Client: The target is a TIGR02301 family protein from Bosea, with this sequence: MRLAIVIAFALASPALAQTQTQQNVMTHIARVVALSNKCAALKPNNMILGILMRQHGINLERQPYSDFVVGKGGEYAREIAPLDTAAACAMGRKLYGKAGEKVPDLLRD

The starting nanobody, numbered sequentially along the chain, is: QVQLVETGGGLVQPGGSLRLSCTASGFFFRFFPMTWYRQAPGKQRELVAVIDPFLRTTNYTDSVRGRFTISRDNTKNMVYLQMNSLKPEDTAVYYCNVRRSDSWGQGTQVTVSS

Predicted complex (target, then binder):
């Protein structure tokens, strides 16, 4: 039990390491941006995104946050590349719209 | 606050080349498509070229395809427009912008004339 707790704690410890919560938040930010890049009708909600970044200590202009979020954006951009605009807009509204299934209100018409 | 500074314009003969530069700040440059526009006297601003931030794919308006090349340097927050085989109809003020920004720089004048 103590060894498993130490391993989990060590994964969160270095200043260059990100917490799992920070990685989850940055992954959603990256997906929100990638979707809005494919769907001109949807805009990132910069106010809520800013609040999330401040709450979780994320500074996208500094490493390791900068490379992590751009890497996740590229990953997702490749994944959604086959979608046409209408499908990307529908996905963006479903996942991140006002009642979004992943995180509400990160994308808005 | 978004800030965009265009440089590299000038007077050039038909068939000549110019390379425009754009320095961008006030937003997370690496996330967003960057676009060159141009505006000739008495005309509306028109899209010239766009470059994707993630896939680096490019697209061009038909009148410049094959002659102009958009590129970006994410480490310097810069966007470039290499303009080859310039024609008098390319004469305009050139602007860069980030998608969905209402902020514009002063632009850089390109004049193609004998």
């Amino acid at each position: 039990m103590r060894l498993a707790i130490v391993i989990a704690f060590a994964l969160a410890s270095p200043a260059l390491a990100q917490t799992q919560t920070q990685q989850n938040v940055m992954t959603h930010i990256a997906r929100v941006v990638a979707l809005s890049n494919k769907c001109a009708a949807l805009k990132p909600n910069n106010m809520i995104l800013g609040i999330l970044m401040r709450q979780h200590g994320i500074n996208l202009e500094r490493q390791p946050y900068s490379d992590f979020v751009v890497g996740k954006g590229g990953e997702y951009a490749r994944e959604i590349a086959p979608l046409d605009t209408a499908a990307a807009c529908a996905m963006g509204r479903k996942l991140y719209g006002k009642a979004g299934e992943k995180v509400p209100d990160l994308l808005r018409d | 606050q978004v800030q965009l500074v265009e440089t590299g314009g000038g007077l050039v003969q038909p068939g000549g080349s110019l390379r425009l530069s754009c320095t961008a700040s006030g937003f997370f440059f690496r996330f967003f498509p960057m676009t060159w526009y141009r505006q000739a006297p008495g005309k509306q601003r028109e899209l010239v070229a766009v470059i994707d931030p993630f896939l680096r794919t490019t697209n061009y308006t038909d009148s410049v395809r094959g002659r102009f090349t958009i590129s970006r340097d994410n480490t310097k927050n810069m966007v470039y427009l290499q303009m080859n085989s310039l024609k008098p109809e390319d004469t305009a003020v050139y602007y860069c912008n980030v998608r969905r920004s209402d902020s514009w720089g002063q632009g850089t004048q390109v004049t193609v004339s004998s």

Consultant: Every structure and outcome here is a model's prediction, not an experimental result.

Client: The first variant changes binder F to A at position 32 in CDR1 and F to T at position 54 in CDR2. What happens to binding?

Consultant: The starting design has no reliable pose, so its contacts are unknown. The prediction is decline. The variant, with two aromatic rings removed, finds no clear placement either.

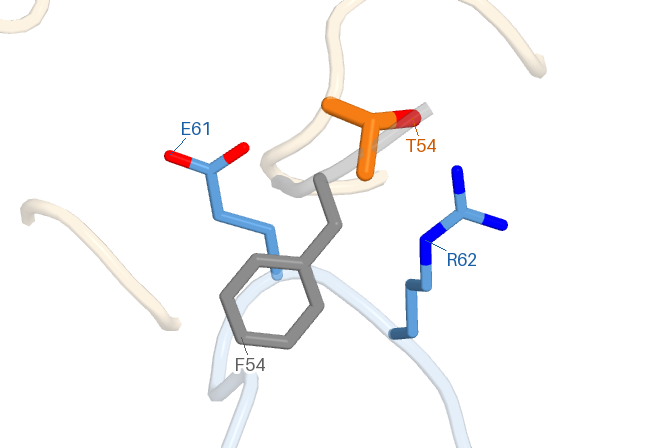
F to T at position 54 with target E61 and R62, showing the old side chain in gray, the new in orange and target residues in blue. The close-ups each come from a single predicted structure, whose polar contacts are dashed; the text goes by what most predictions agree on, which may be fewer bonds.

Client: Do F to P at position 28 in CDR1 and R to G at position 100 in CDR3 make a weaker binder?

Consultant: Yes, it is predicted to be weaker. Proline restricts a backbone and glycine loosens it, but the pose remains too uncertain to show whether either matters.

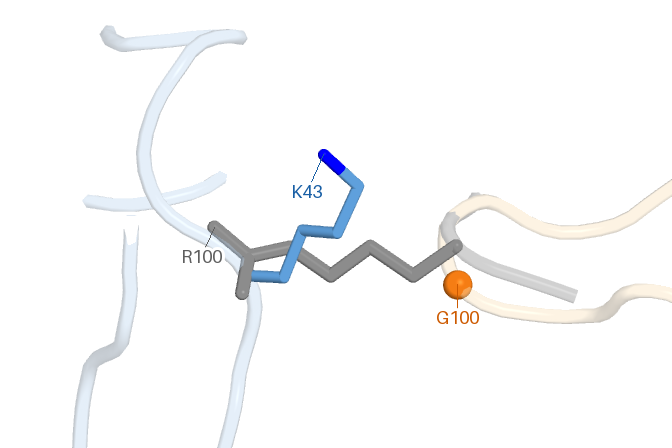
R to G at position 100, with target K43.

Client: Classify the effect on binding of F to V at position 28, F to S at position 31 and F to Q at position 54.

Consultant: Decreased, in the model. CDR1 and CDR2 give up aromatic surface that might otherwise be buried, though no dependable pose supports that explanation.

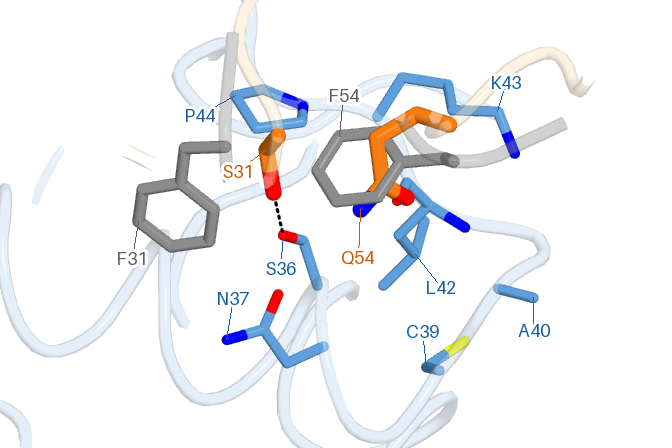
F to Q at position 54 and F to S at position 31, with target S36, N37 and K43.

Client: Is binding tighter or looser with F to P at position 28, R to G at position 99 and R to S at position 100?

Consultant: Looser, by prediction. CDR3 loses two positive charges, but the binder's placement is unresolved, and so is the cause.

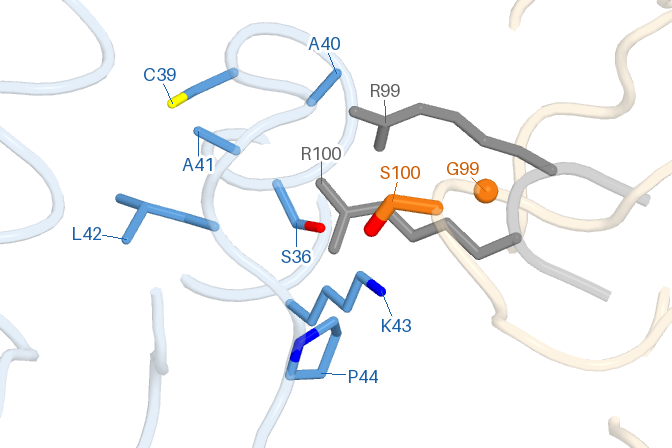
R to S at position 100 and R to G at position 99, with target S36, A40 and K43.

Client: Give me a verdict on F to P at position 28 with P to D at position 33, both in CDR1.

Consultant: Decline, as computed. The loop has its proline relocated and gains a negative charge, with no trustworthy contacts to interpret.

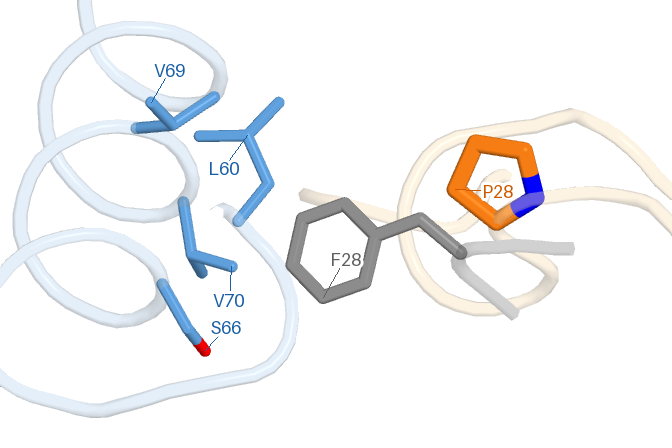
F to P at position 28, with target L60, S66, V69 and V70.

Client: Do F to R at position 28 and F to I at position 54 weaken binding?

Consultant: Yes, modelled binding is weaker. One ring becomes a charged chain and the other a branched hydrocarbon, and again no settled pose explains the result.

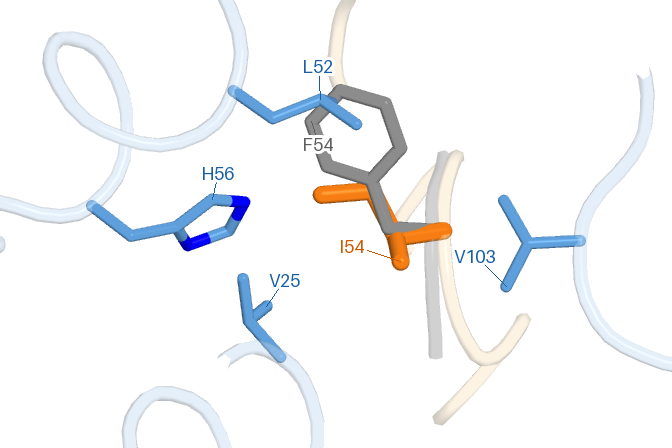
F to I at position 54, with target V25, L52, H56 and V103.

Client: Is binding increased, decreased or unchanged by F to R at position 32 and F to G at position 54?

Consultant: Decreased, the model suggests. Losing hydrophobic bulk may be costly, but the binding geometry is still undetermined.

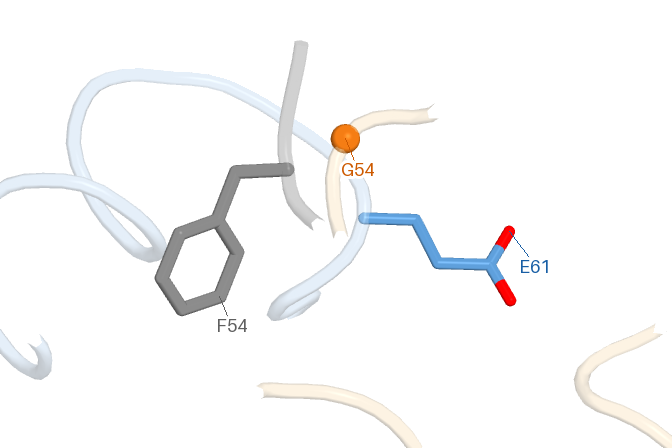
F to G at position 54, with target E61.

Client: With F to L at position 28 and R to L at position 30, is the hold tighter or looser?

Consultant: It is expected to be looser. These CDR1 leucines yield no convincing pose to explain why, and the starting sequence remains the working design.

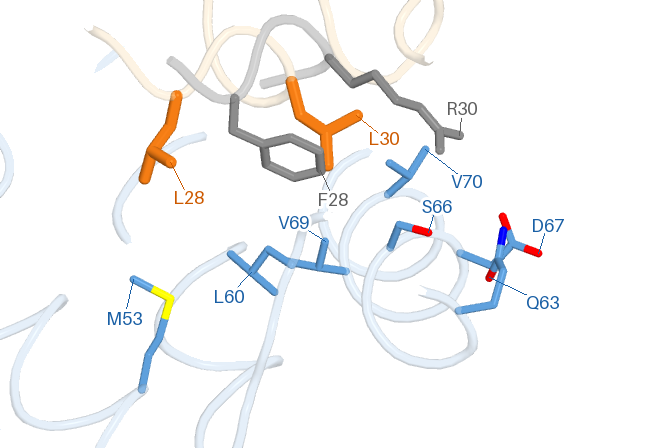
R to L at position 30 and F to L at position 28, with target M53, L60 and S66.

Client: Sum up P to N at position 33 with R to N at position 100.

Consultant: Improvement is predicted, and this becomes the working design. A credible pose appears: binder N33 rests against target N37, with hydrogen bonds involving the backbone of each. Binder N100 only grazes target A40 and K43. Unlike proline, asparagine offers a backbone NH and a side-chain amide, which may anchor CDR1, though the two mutations cannot be credited separately.

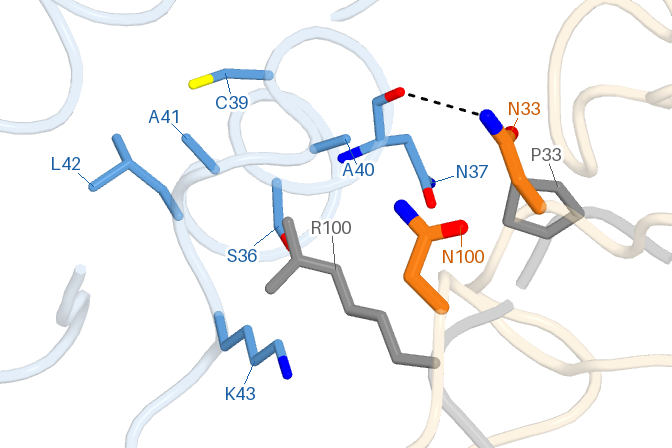
R to N at position 100 and P to N at position 33, with target N37, A40 and K43.

Client: Binder N33 bonds to target N37, while binder F54 lies against target V33, A34, V70, G73 and G74. Do N to Q at position 33 and F to N at position 54 weaken binding?

Consultant: Yes, predicted binding is far weaker, and the pose becomes unreliable. Glutamine may be too long for the same hydrogen bonds, and asparagine probably covers the nonpolar patch poorly. Either could be responsible.

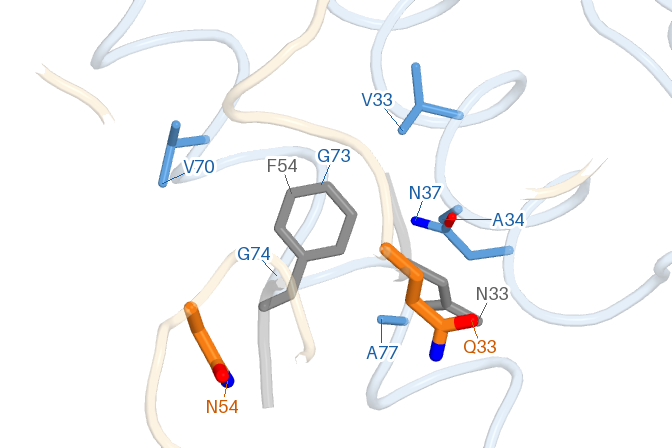
F to N at position 54 and N to Q at position 33, with target V33, N37, V70 and G73.

Client: Binder M34 has no lasting target contact, and binder P53 just brushes target N37. How do you classify M to T at position 34 with P to G at position 53?

Consultant: Computed binding is increased, so both are carried forward. Neither new residue holds the target, but binder N33 gains a hydrogen bond to target N37 and binder F54 reaches target V69, while binder F31 leaves target V33. The benefit looks indirect, perhaps from letting the neighbouring loop residues settle differently.

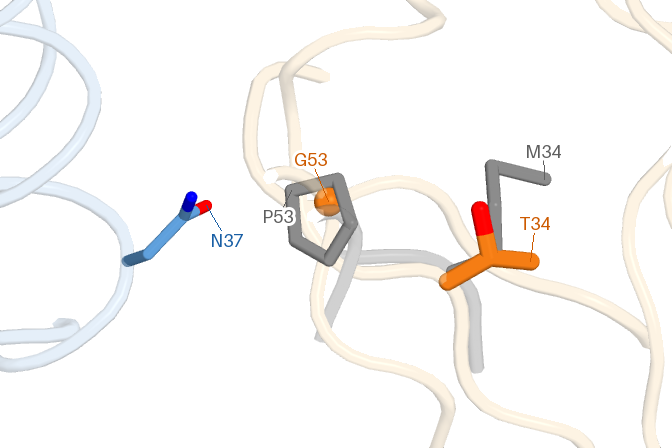
P to G at position 53 and M to T at position 34, with target N37.

Client: Binder F28 sits against target M53 and L60, binder N33 bonds to target N37, and binder G53 makes no stable contact. Is binding tighter or looser with F to D at position 28, N to D at position 33 and G to P at position 53?

Consultant: Far looser, in the prediction, with no dependable pose left. Aspartate is costly to bury, whether against hydrophobic residues or at a neutral hydrogen-bonding site, and proline may stiffen CDR2 again. Their shares are unknown.

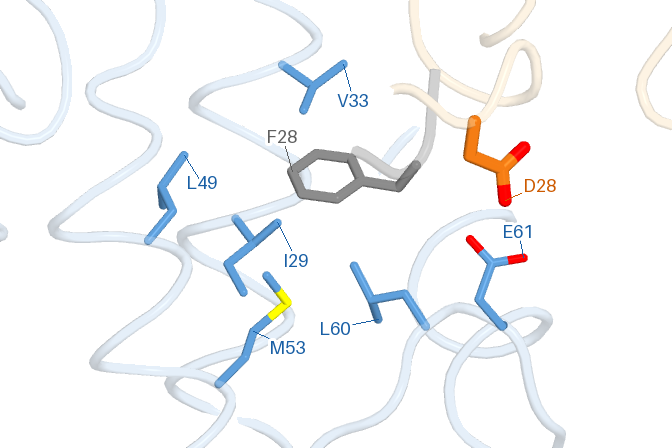
F to D at position 28, overlaid on the earlier pose, with target V33, M53 and L60.

Client: Binder F31 touches target L60, V69 and V70, and its backbone bonds to target N37. Binder R56 has no regular partner, while binder R99 bonds to the target backbone at S36, A40 and L42. What is your word for F to L at position 31, R to G at position 56 and R to V at position 99?

Consultant: Improvement, as modelled, and all three join the working design. Binder L31 keeps the backbone bond and the contact with target V69, binder G56 stays free, and binder V99 skims target S36 and N37. Binder N100 gains a hydrogen bond to target S36, but binder F28, R30 and F54 lose target M53, S66 and V69, respectively. Contacts alone hardly explain the gain; shedding positive charge near target K43 might contribute.

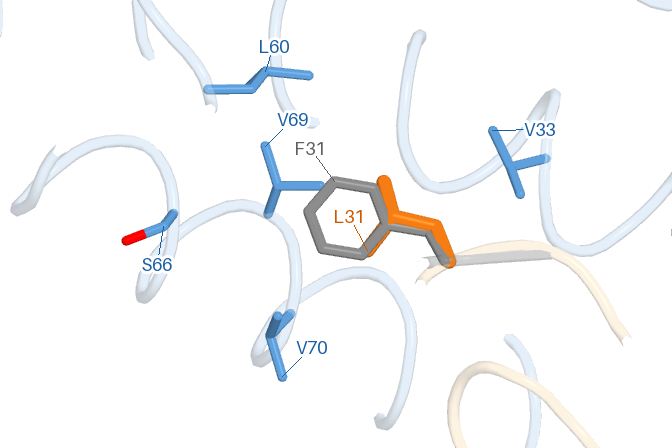
F to L at position 31, with target L60, V69 and V70.

Client: In CDR1, binder G26 grazes target E61. Binder F27 lies on target L60, E61 and S66, with a backbone hydrogen bond to that glutamate. Do G to L at position 26 and F to Y at position 27 weaken binding?

Consultant: Yes, it is predicted to be weaker. Binder L26 now meets target N46, and binder Y27 moves to target G50 and M53. Binder F28 picks up target M53 and binder F54 picks up target A30, while binder L31 loses target V69. The loop seems to trade its earlier patch for a less suitable one.

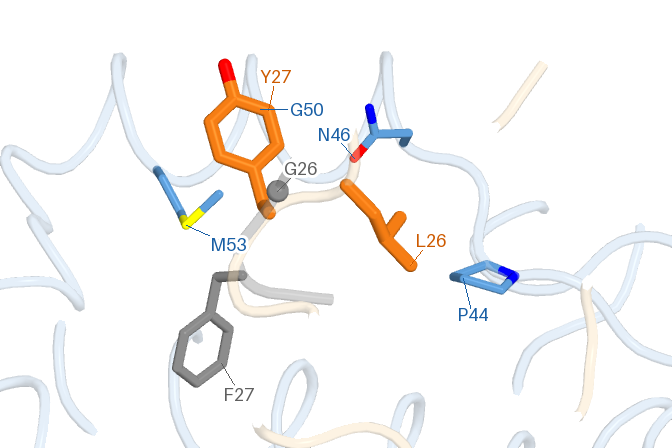
F to Y at position 27 and G to L at position 26, with target N46, G50 and M53.

Client: From the same working design, with those same original contacts, classify G to N at position 26 and F to W at position 27.

Consultant: Predicted binding is increased, and both mutations are kept. Binder N26 still only brushes target E61. Binder W27 lacks the backbone bond but stays on target L60, E61 and S66 and extends to V69 and V70. The larger ring plausibly covers more of this hydrophobic surface, although the asparagine may also help.

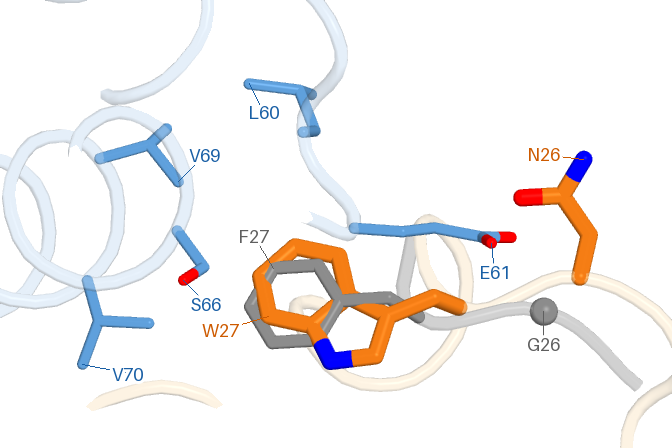
F to W at position 27 and G to N at position 26, with target L60, E61, S66, V69 and V70.

Client: With binder W27 on that patch and binder N33 bonded to target N37, do W to F at position 27 and N to D at position 33 tighten or loosen binding?

Consultant: They are expected to loosen it greatly. Binder F27 regains the backbone bond to target E61 but misses target V69, and binder F28 loses target L60. Binder D33 keeps the same kinds of contact with target N37. Since phenylalanine served at position 27 in earlier working designs, I suspect the cost of burying aspartate's charge, but this variant does not isolate it.

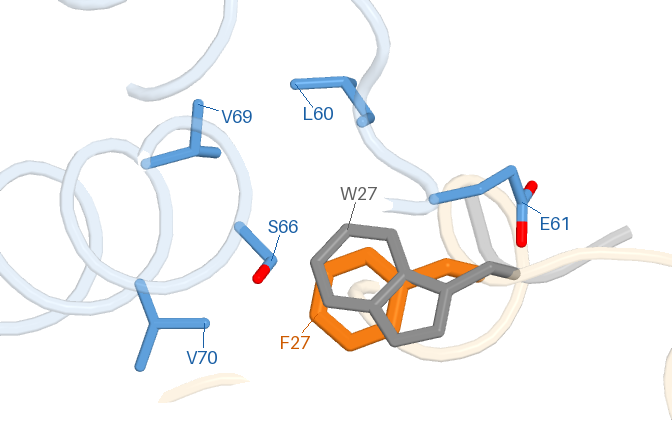
W to F at position 27, with target L60, E61, S66, V69 and V70.

Client: Binder F32 touches target V33 and P44, binder S101 has no consistent contact, and binder D102 forms a salt bridge with target K43. What follows from F to L at position 32, S to R at position 101 and D to S at position 102?

Consultant: Decline, and the model makes it a steep one. Binder L32 retains only target V33, binder R101 scarcely reaches target N46, and binder S102 loses the salt bridge. Binder W27 and L31 also come off target V69. A more positive CDR3 probably suits the target lysine poorly, and the reduced packing may add to the damage.

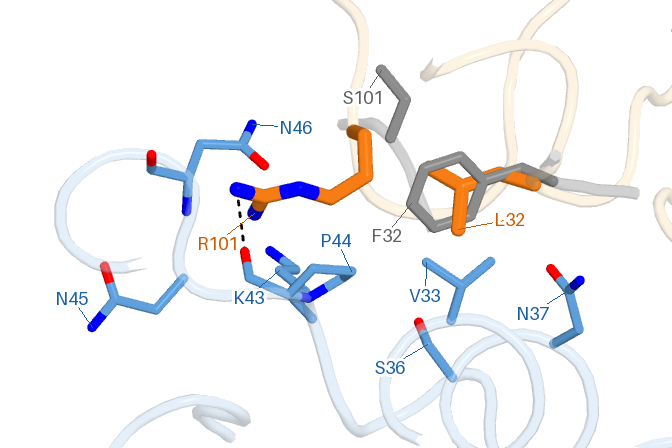
F to L at position 32 and S to R at position 101, with target V33, K43, P44 and N46.

Client: Binder N33 holds target N37, binder F54 covers target V33, A34, V70, G73, G74 and A77, and binder L55 leans on target A77 and R78. Do N to I at position 33, F to N at position 54 and L to N at position 55 weaken binding?

Consultant: Yes, computed binding is much weaker, and the binder can no longer be placed reliably. Isoleucine's side chain cannot hydrogen bond, while the asparagines bring polar groups to a largely nonpolar surface. Both mismatches are plausible causes.

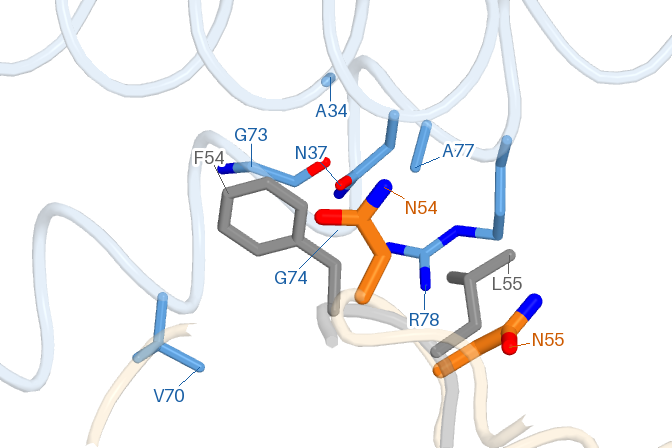
F to N at position 54 and L to N at position 55, overlaid on the earlier pose, with target G73, G74, A77 and R78.

Client: Which design comes out best overall?

Consultant: The working design carrying N26, W27, L31, N33, T34, G53, G56, V99 and N100. It is predicted to bind far better than the start, with a confidently modelled interface. Its sequence is: QVQLVETGGGLVQPGGSLRLSCTASNWFFRLFNTTWYRQAPGKQRELVAVIDGFLGTTNYTDSVRGRFTISRDNTKNMVYLQMNSLKPEDTAVYYCNVVNSDSWGQGTQVTVSS

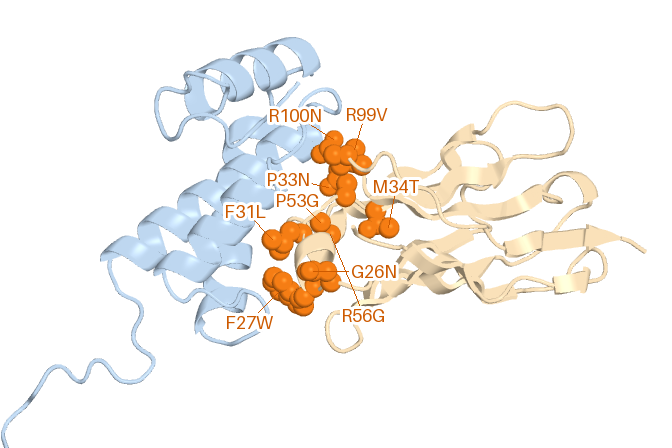
The final complex, with the target in pale blue, the binder in pale orange and side chains that differ from the start as orange spheres.

Client: What does this target want from a binder?

Consultant: The predictions favor a neutral polar anchor with hydrophobic packing around it. Binder N33 and the backbone of binder L31 hydrogen bond to target N37. A large aromatic at binder position 27 spans target L60 to V70, while binder F28 and F32 meet target V33. In CDR2, binder F54 lies where target G73 and G74 leave room for a ring, and binder L55 adds nonpolar contact with target A77 and R78.

In CDR3, they favor neutral V99 and N100, the latter bonding to target S36 and K43, and an acidic residue at position 102 to pair with that lysine. They disfavor variants that replace binder N33 with aspartate, glutamine or isoleucine, strip the rings from positions 28, 32 or 54, or give up the salt bridge. Because the mutations all come in groups, each single-position preference remains an inference.